Nanobody variants against the archaeal ribonuclease VapC

The target is VapC, a ribonuclease from Archaea. Its site is mostly helical, with a hydrophobic patch bordered by charged side chains and a few loop residues.

Target sequence: MPVVDTEFLFALSPGDPRHGRALRLLSMKGLKVPDTALLEFQVVLRARGRKPGEIAAAMNALKHVFKSYRVREVSTIGTELFVRQAELEEKYGLSYFDSMIAASALAVDGVIVSDDRAFDRVPGLRRIPLG

Starting nanobody sequence: EVQLVESGGGVVQPGGSLRLSCAASGFSLSVSYSYWYRQAAGIERELIASILWTGPPEYVKSVKGRFTISRDNSENTMYLQMNSLRAEDTGLYYCATLDYSGGWGWSKLHWGQGTLVTVSS

Every structure and effect described here is predicted, and none rests on a binding measurement. Numbering is sequential along each chain and follows no antibody scheme. VapC residues are marked "target", and all others belong to the nanobody. Each round makes replacements in the incumbent, the best design so far, and is compared with it.

1. L98T and D99S alter CDR3, where L98 rests on target A57 and A58 and D99 has no lasting contact. Predicted binding is about the same, and the incumbent stays. Neither new residue holds the target steadily, while W106 adds contact with target L12. The packing of L98 appears dispensable in this setting.

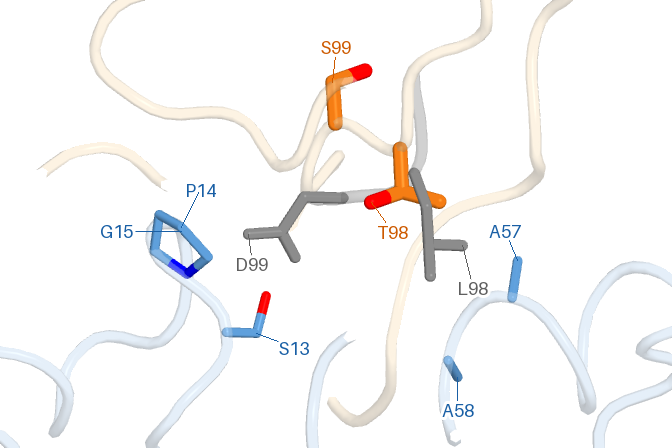
L98T and D99S near target P14, A57 and A58, with old side chains gray, new ones orange and target residues blue. Dashes in these pictures mark polar contacts in a single prediction; the description keeps to bonds found in a majority of the models.

2. V31W replaces a CDR1 valine that grazes target P14, and W106H a CDR3 tryptophan lying against target F10, S13, F41, A58, A61 and L62. The variant is a poorer predicted binder and is dropped. It has no reliable pose. Histidine may cover this hydrophobic patch too poorly, though added bulk at position 31 could also matter.

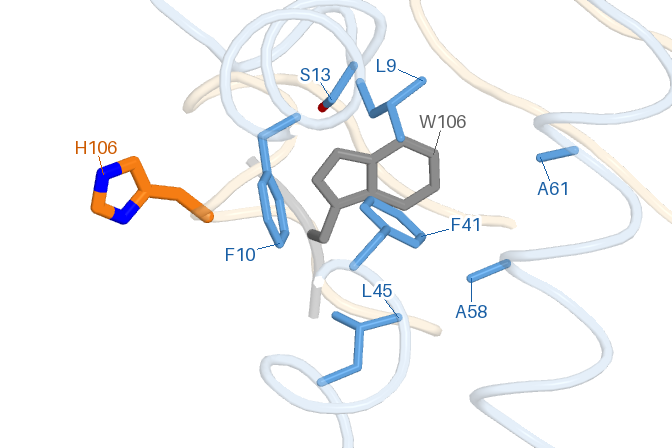
W106H laid onto the earlier pose, beside target F10, F41, A58 and A61.

3. Y35W, D99F and L109P come together. Y35 touches target A57 and hydrogen-bonds to its backbone, D99 has no steady partner, and L109 touches target A57 while its backbone bonds to target E54. The set is predicted to impair binding and is not kept. No dependable pose emerges. Proline lacks a backbone NH and could break the bond to target E54, but its effect is not isolated.

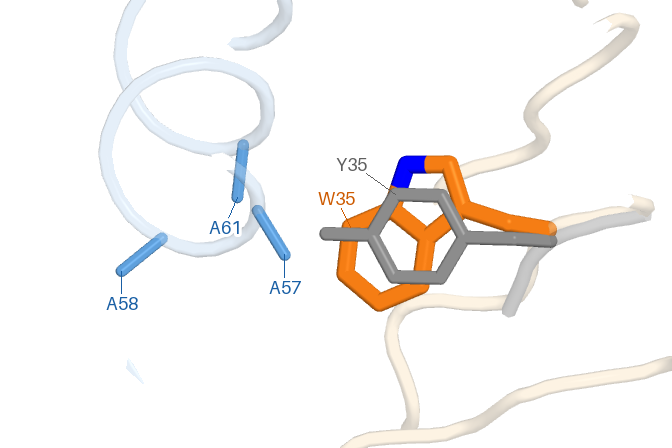
Y35W laid onto the earlier pose, near target A57, A58 and A61.

4. L109H alone changes the leucine that meets target E54 and A57. This design is inferior by the score, so the leucine remains. The model cannot place the variant with confidence. Histidine can still make a backbone hydrogen bond, which suggests that the shape or polarity of the side chain matters here.

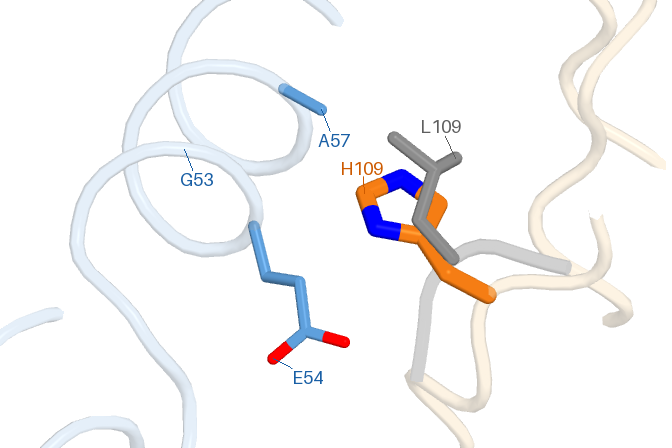
L109H laid onto the earlier pose, by target G53, E54 and A57.

5. In CDR2, S50H replaces a serine that brushes target H64, and E58Q a glutamate that touches target H64 and forms a salt bridge with target K67. The result is expected to be a much weaker binder and is set aside. Its pose is uncertain. Glutamine removes the charge needed for the salt bridge, and histidine may crowd target H64, so either could contribute.

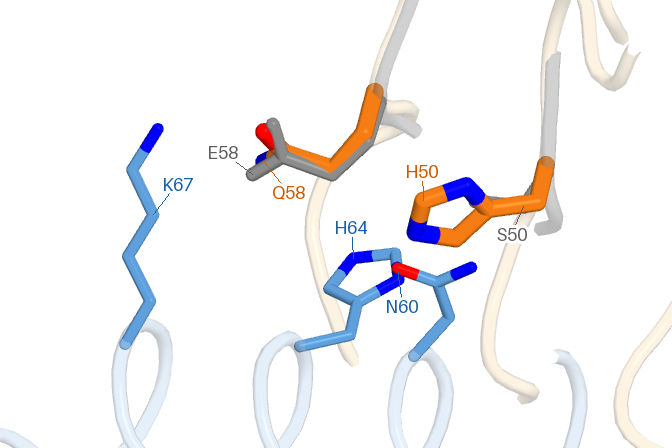
E58Q and S50H laid onto the earlier pose, with target N60, H64 and K67.

6. S32Q changes a CDR1 residue with no regular contact, and K108D a CDR3 lysine lying against target E54. By the score the variant is about level with the incumbent, which is retained. D108 forms a salt bridge with target R50 but also sits near the like charge of target E54. The attraction and repulsion plausibly cancel.

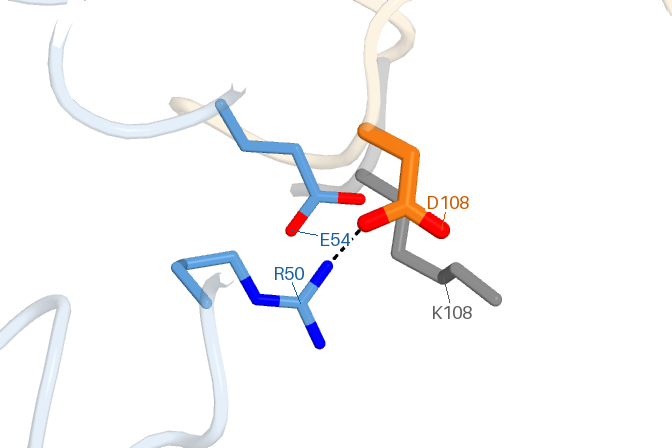
K108D with target R50 and E54.

7. L109F puts an aromatic ring in place of the leucine beside target E54 and A57. By the model, the variant is less likely to bind, and it is discarded. No trustworthy pose is found. Since both histidine and phenylalanine fall short, hydrophobicity alone seems insufficient, and this spot may fit a branched aliphatic chain better than a ring.

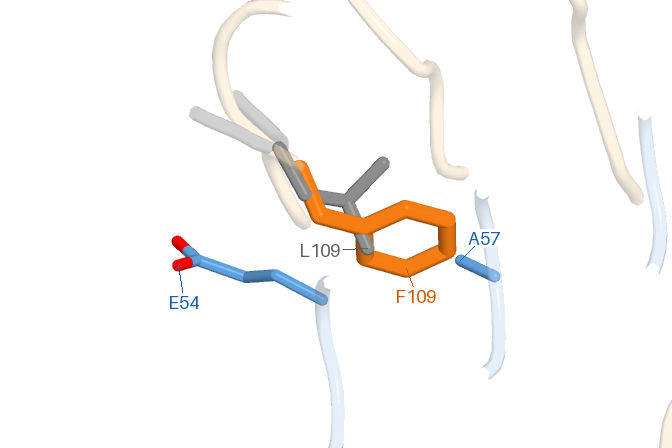
L109F beside target E54 and A57.

8. L52K replaces a CDR2 leucine resting on target H64 and V65, while S107T changes a CDR3 serine whose backbone bonds to target R50. The pair is predicted to impair binding severely, and neither is carried forward. The variant's contacts cannot be established. A charge against the nonpolar target V65 is a plausible cost, although threonine's branching might also disturb CDR3.

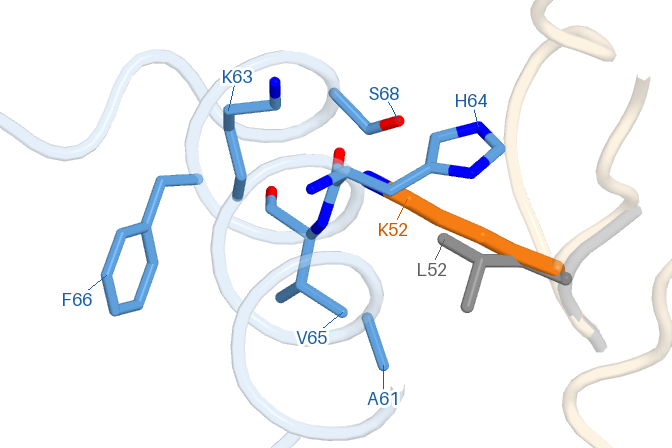
L52K laid onto the earlier pose, near target H64, V65 and S68.

9. Y33Q, L52I and T54W span CDR1 and CDR2. Y33 lies against target A61, L52 against target H64 and V65, and T54 against target Y69. The combination is far inferior by the score, and the incumbent stands. It yields no convincing pose. Losing one ring, moving a branch and adding another ring may spoil the fit along this helix, but the effects cannot be separated.

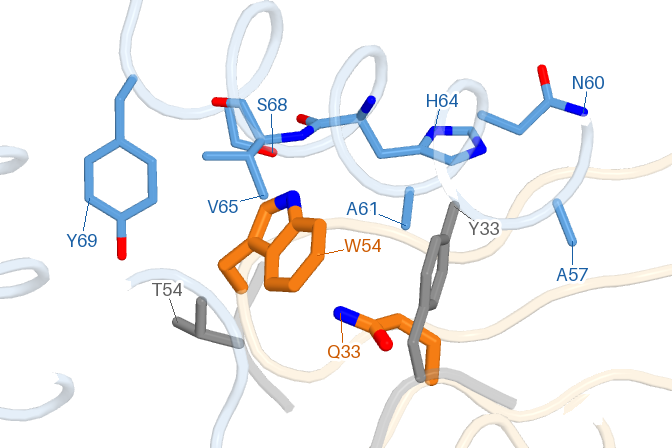
T54W and Y33Q with target A61, H64, V65 and Y69.

10. W53I changes the CDR2 tryptophan that touches target P14 and H19. A weaker binder is expected, so the tryptophan is kept. The variant's placement is unresolved. Isoleucine is also hydrophobic, so the loss probably reflects the reach and broad face of the indole ring.

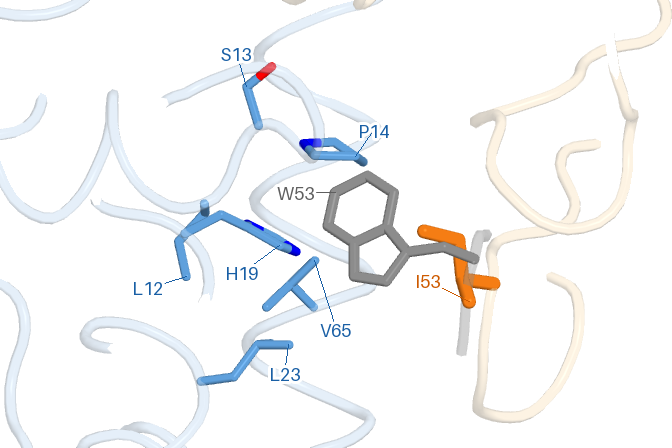
W53I near target P14, H19 and V65.

11. T54D, D99P and W106G are combined. T54 touches target Y69, D99 has no stable contact, and W106 covers the patch around target F10 and F41. This variant is a poorer predicted binder and is not adopted. Without a reliable pose, the cause stays open: the new charge, a proline constraining CDR3 and the missing ring are all candidates.

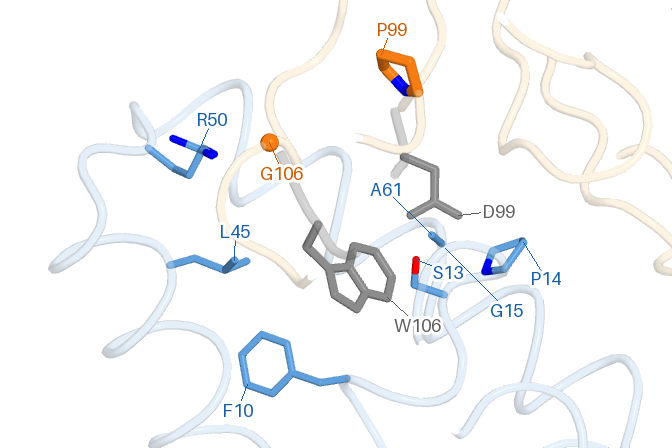
W106G and D99P laid onto the earlier pose, with target F10, S13, P14 and A61.

12. Y35F, L52N and L98I affect all three CDRs. Y35 bonds to the backbone of target A57, L52 contacts target H64 and V65, and L98 contacts target A57 and A58. Binding is less likely by the model, and the incumbent continues. The pose is again in doubt. Loss of the tyrosine hydroxyl or of nonpolar packing at position 52 could be responsible, though neither is tested alone.

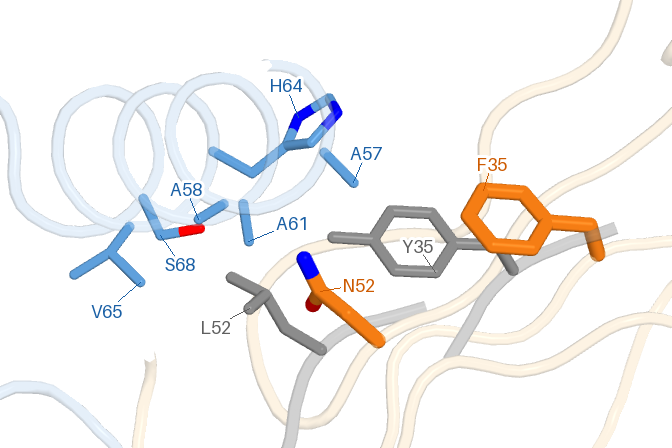
L52N and Y35F near target A57, H64 and V65.

13. P56S replaces a CDR2 proline whose backbone hydrogen-bonds to target H64. It is predicted to improve binding greatly, and the variant becomes the incumbent. S56 keeps the backbone bond and adds hydrogen bonds to target H64 and S68. Elsewhere W106 gains target L12, while T54 leaves target Y69 and K108 leaves target E54. A small hydroxyl probably suits this polar edge of the helix, and release from the proline ring may help the loop settle.

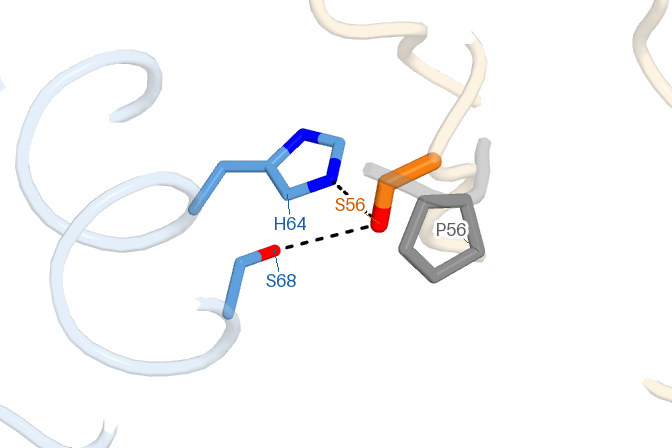
P56S with target H64 and S68.

14. V31T and W106G are made next. V31 only skims target P14, whereas W106 now bonds to the backbone of target L9 and F10 as well as covering the hydrophobic patch. The variant is superior by the score, and both replacements are carried forward. The pose shifts: T31 rests on target P14, and G106 has no steady contact. W53 gains a hydrogen bond to target H19 and contact with target A61, and the Y100 backbone bonds to target S13. Y35 loses its hold on target A57, and E58 its packing against target K67. Glycine may let CDR3 rearrange, but neither replacement can be credited alone.

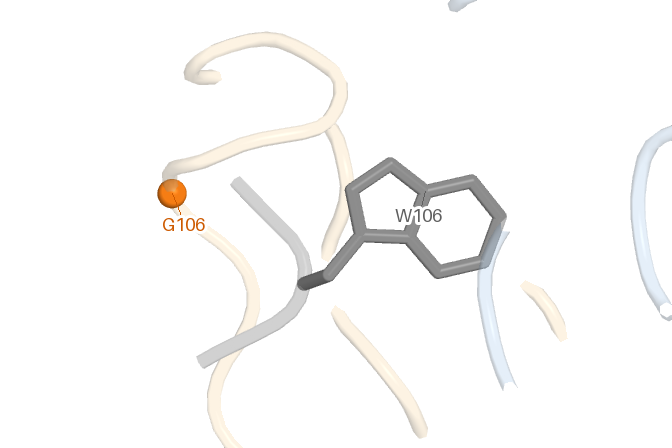
W106G, with the old binder laid onto the new pose and no target residue near enough to draw.

15. W53V replaces a tryptophan that now touches target P14, H19, A61 and V65 and hydrogen-bonds to that histidine. The design is a far poorer predicted binder, so W53 stays. V53 reaches only target P14. Y35 regains target A57 and framework L47 meets target N60, but T31 loses target P14 and G105 loses its backbone bond to target R50. As with isoleucine, a short branched chain seems unable to span this surface.

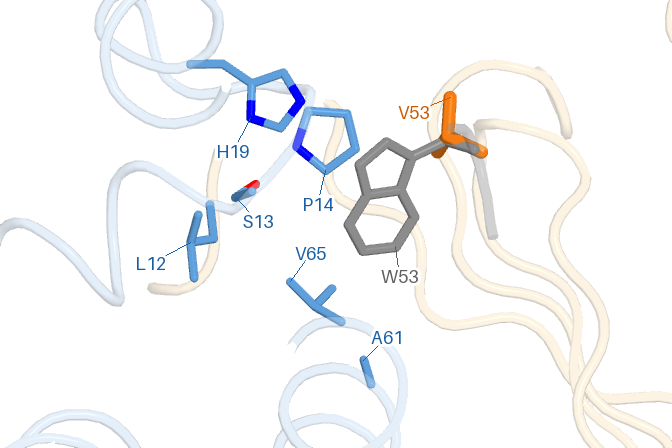
W53V among target P14, H19, A61 and V65.

16. T54D, E58D and Y100L arrive together. T54 grazes target L23 and Y69, and E58 touches target H64 and pairs with target K67. Y100 lies on target P14, with backbone bonds to target S13 and G15. The variant is expected to be a stronger binder and takes over as incumbent. D54 just brushes target Y69, D58 keeps the glutamate's contacts and adds packing against target K67, and L100 retains only target P14. Y33 and L47 gain target N60, and Y35 gains target A57. T31 leaves target P14, W53 leaves target A61, and Y33 loses a hydrogen bond to target H64. The shorter acid may draw CDR2 closer, but these mixed changes do not clearly explain the gain.

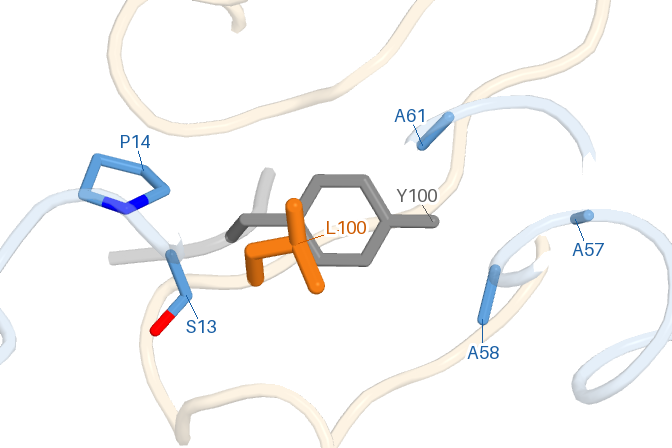
Y100L near target S13, P14, A58 and A61.

17. W53M, W104R and L109R replace three hydrophobic residues. W53 touches target P14 and V65, and L109 touches target G53 and E54, with a backbone bond to the latter. W104 of CDR3, originally beside target R48, now covers the patch once held by W106 and bonds to the backbone of target L9 and F10. By the model this variant is far less likely to bind, and it is rejected. No credible pose results. Arginine probably suits the hydrophobic patch badly, though positions 53 and 109 are also sensitive on their own.

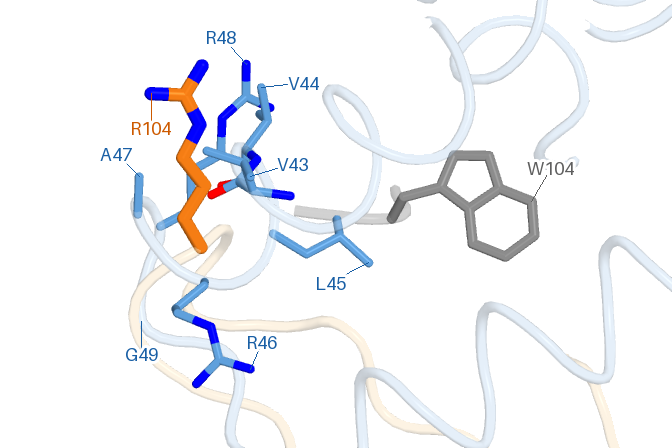
W104R laid onto the earlier pose, near target V44, L45 and R48.

The best design overall is the incumbent from round 16, which carries V31T, T54D, P56S, E58D, Y100L and W106G. It is a far better predicted binder than the start, and its interface is modelled with confidence.

Final sequence: EVQLVESGGGVVQPGGSLRLSCAASGFSLSTSYSYWYRQAAGIERELIASILWDGSPDYVKSVKGRFTISRDNSENTMYLQMNSLRAEDTGLYYCATLDLSGGWGGSKLHWGQGTLVTVSS

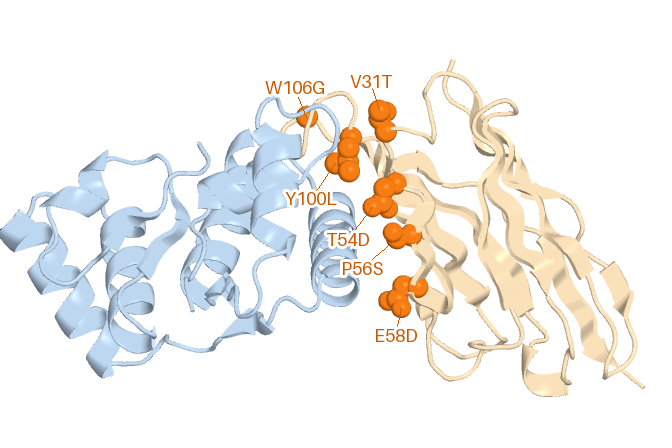
The whole final complex, with the target pale blue, the binder pale orange and side chains that differ from the start as orange spheres.

The predictions favor a CDR3 tryptophan on the patch formed by target F10, L12, S13, F41, A58, A61 and L62. W106 supplies it at the start and W104 at the end, which may explain why glycine can be accepted at 106. Nearby, the backbones of G105 and S107 bond to target R50, and leucine is preferred at 109 beside target E54.

In CDR2 the model favors tryptophan at 53, spanning target P14 and V65, and serine at 56 next to target H64. P56S is the only gain traced to a single replacement, although only its backbone bond persists in the final design. Leucine at 52, an acid at 58 facing target K67, a small residue at 50, and CDR1 tyrosines at 33 and 35 also appear useful, on evidence from combined replacements alone.

The predictions argue against short branched chains at 53, rings at 109 and proline at 56. Less certainly, they disfavor polar residues at 52, a neutral residue at 58, proline at 99 or 109, and a charged side chain in place of the tryptophan on the hydrophobic patch.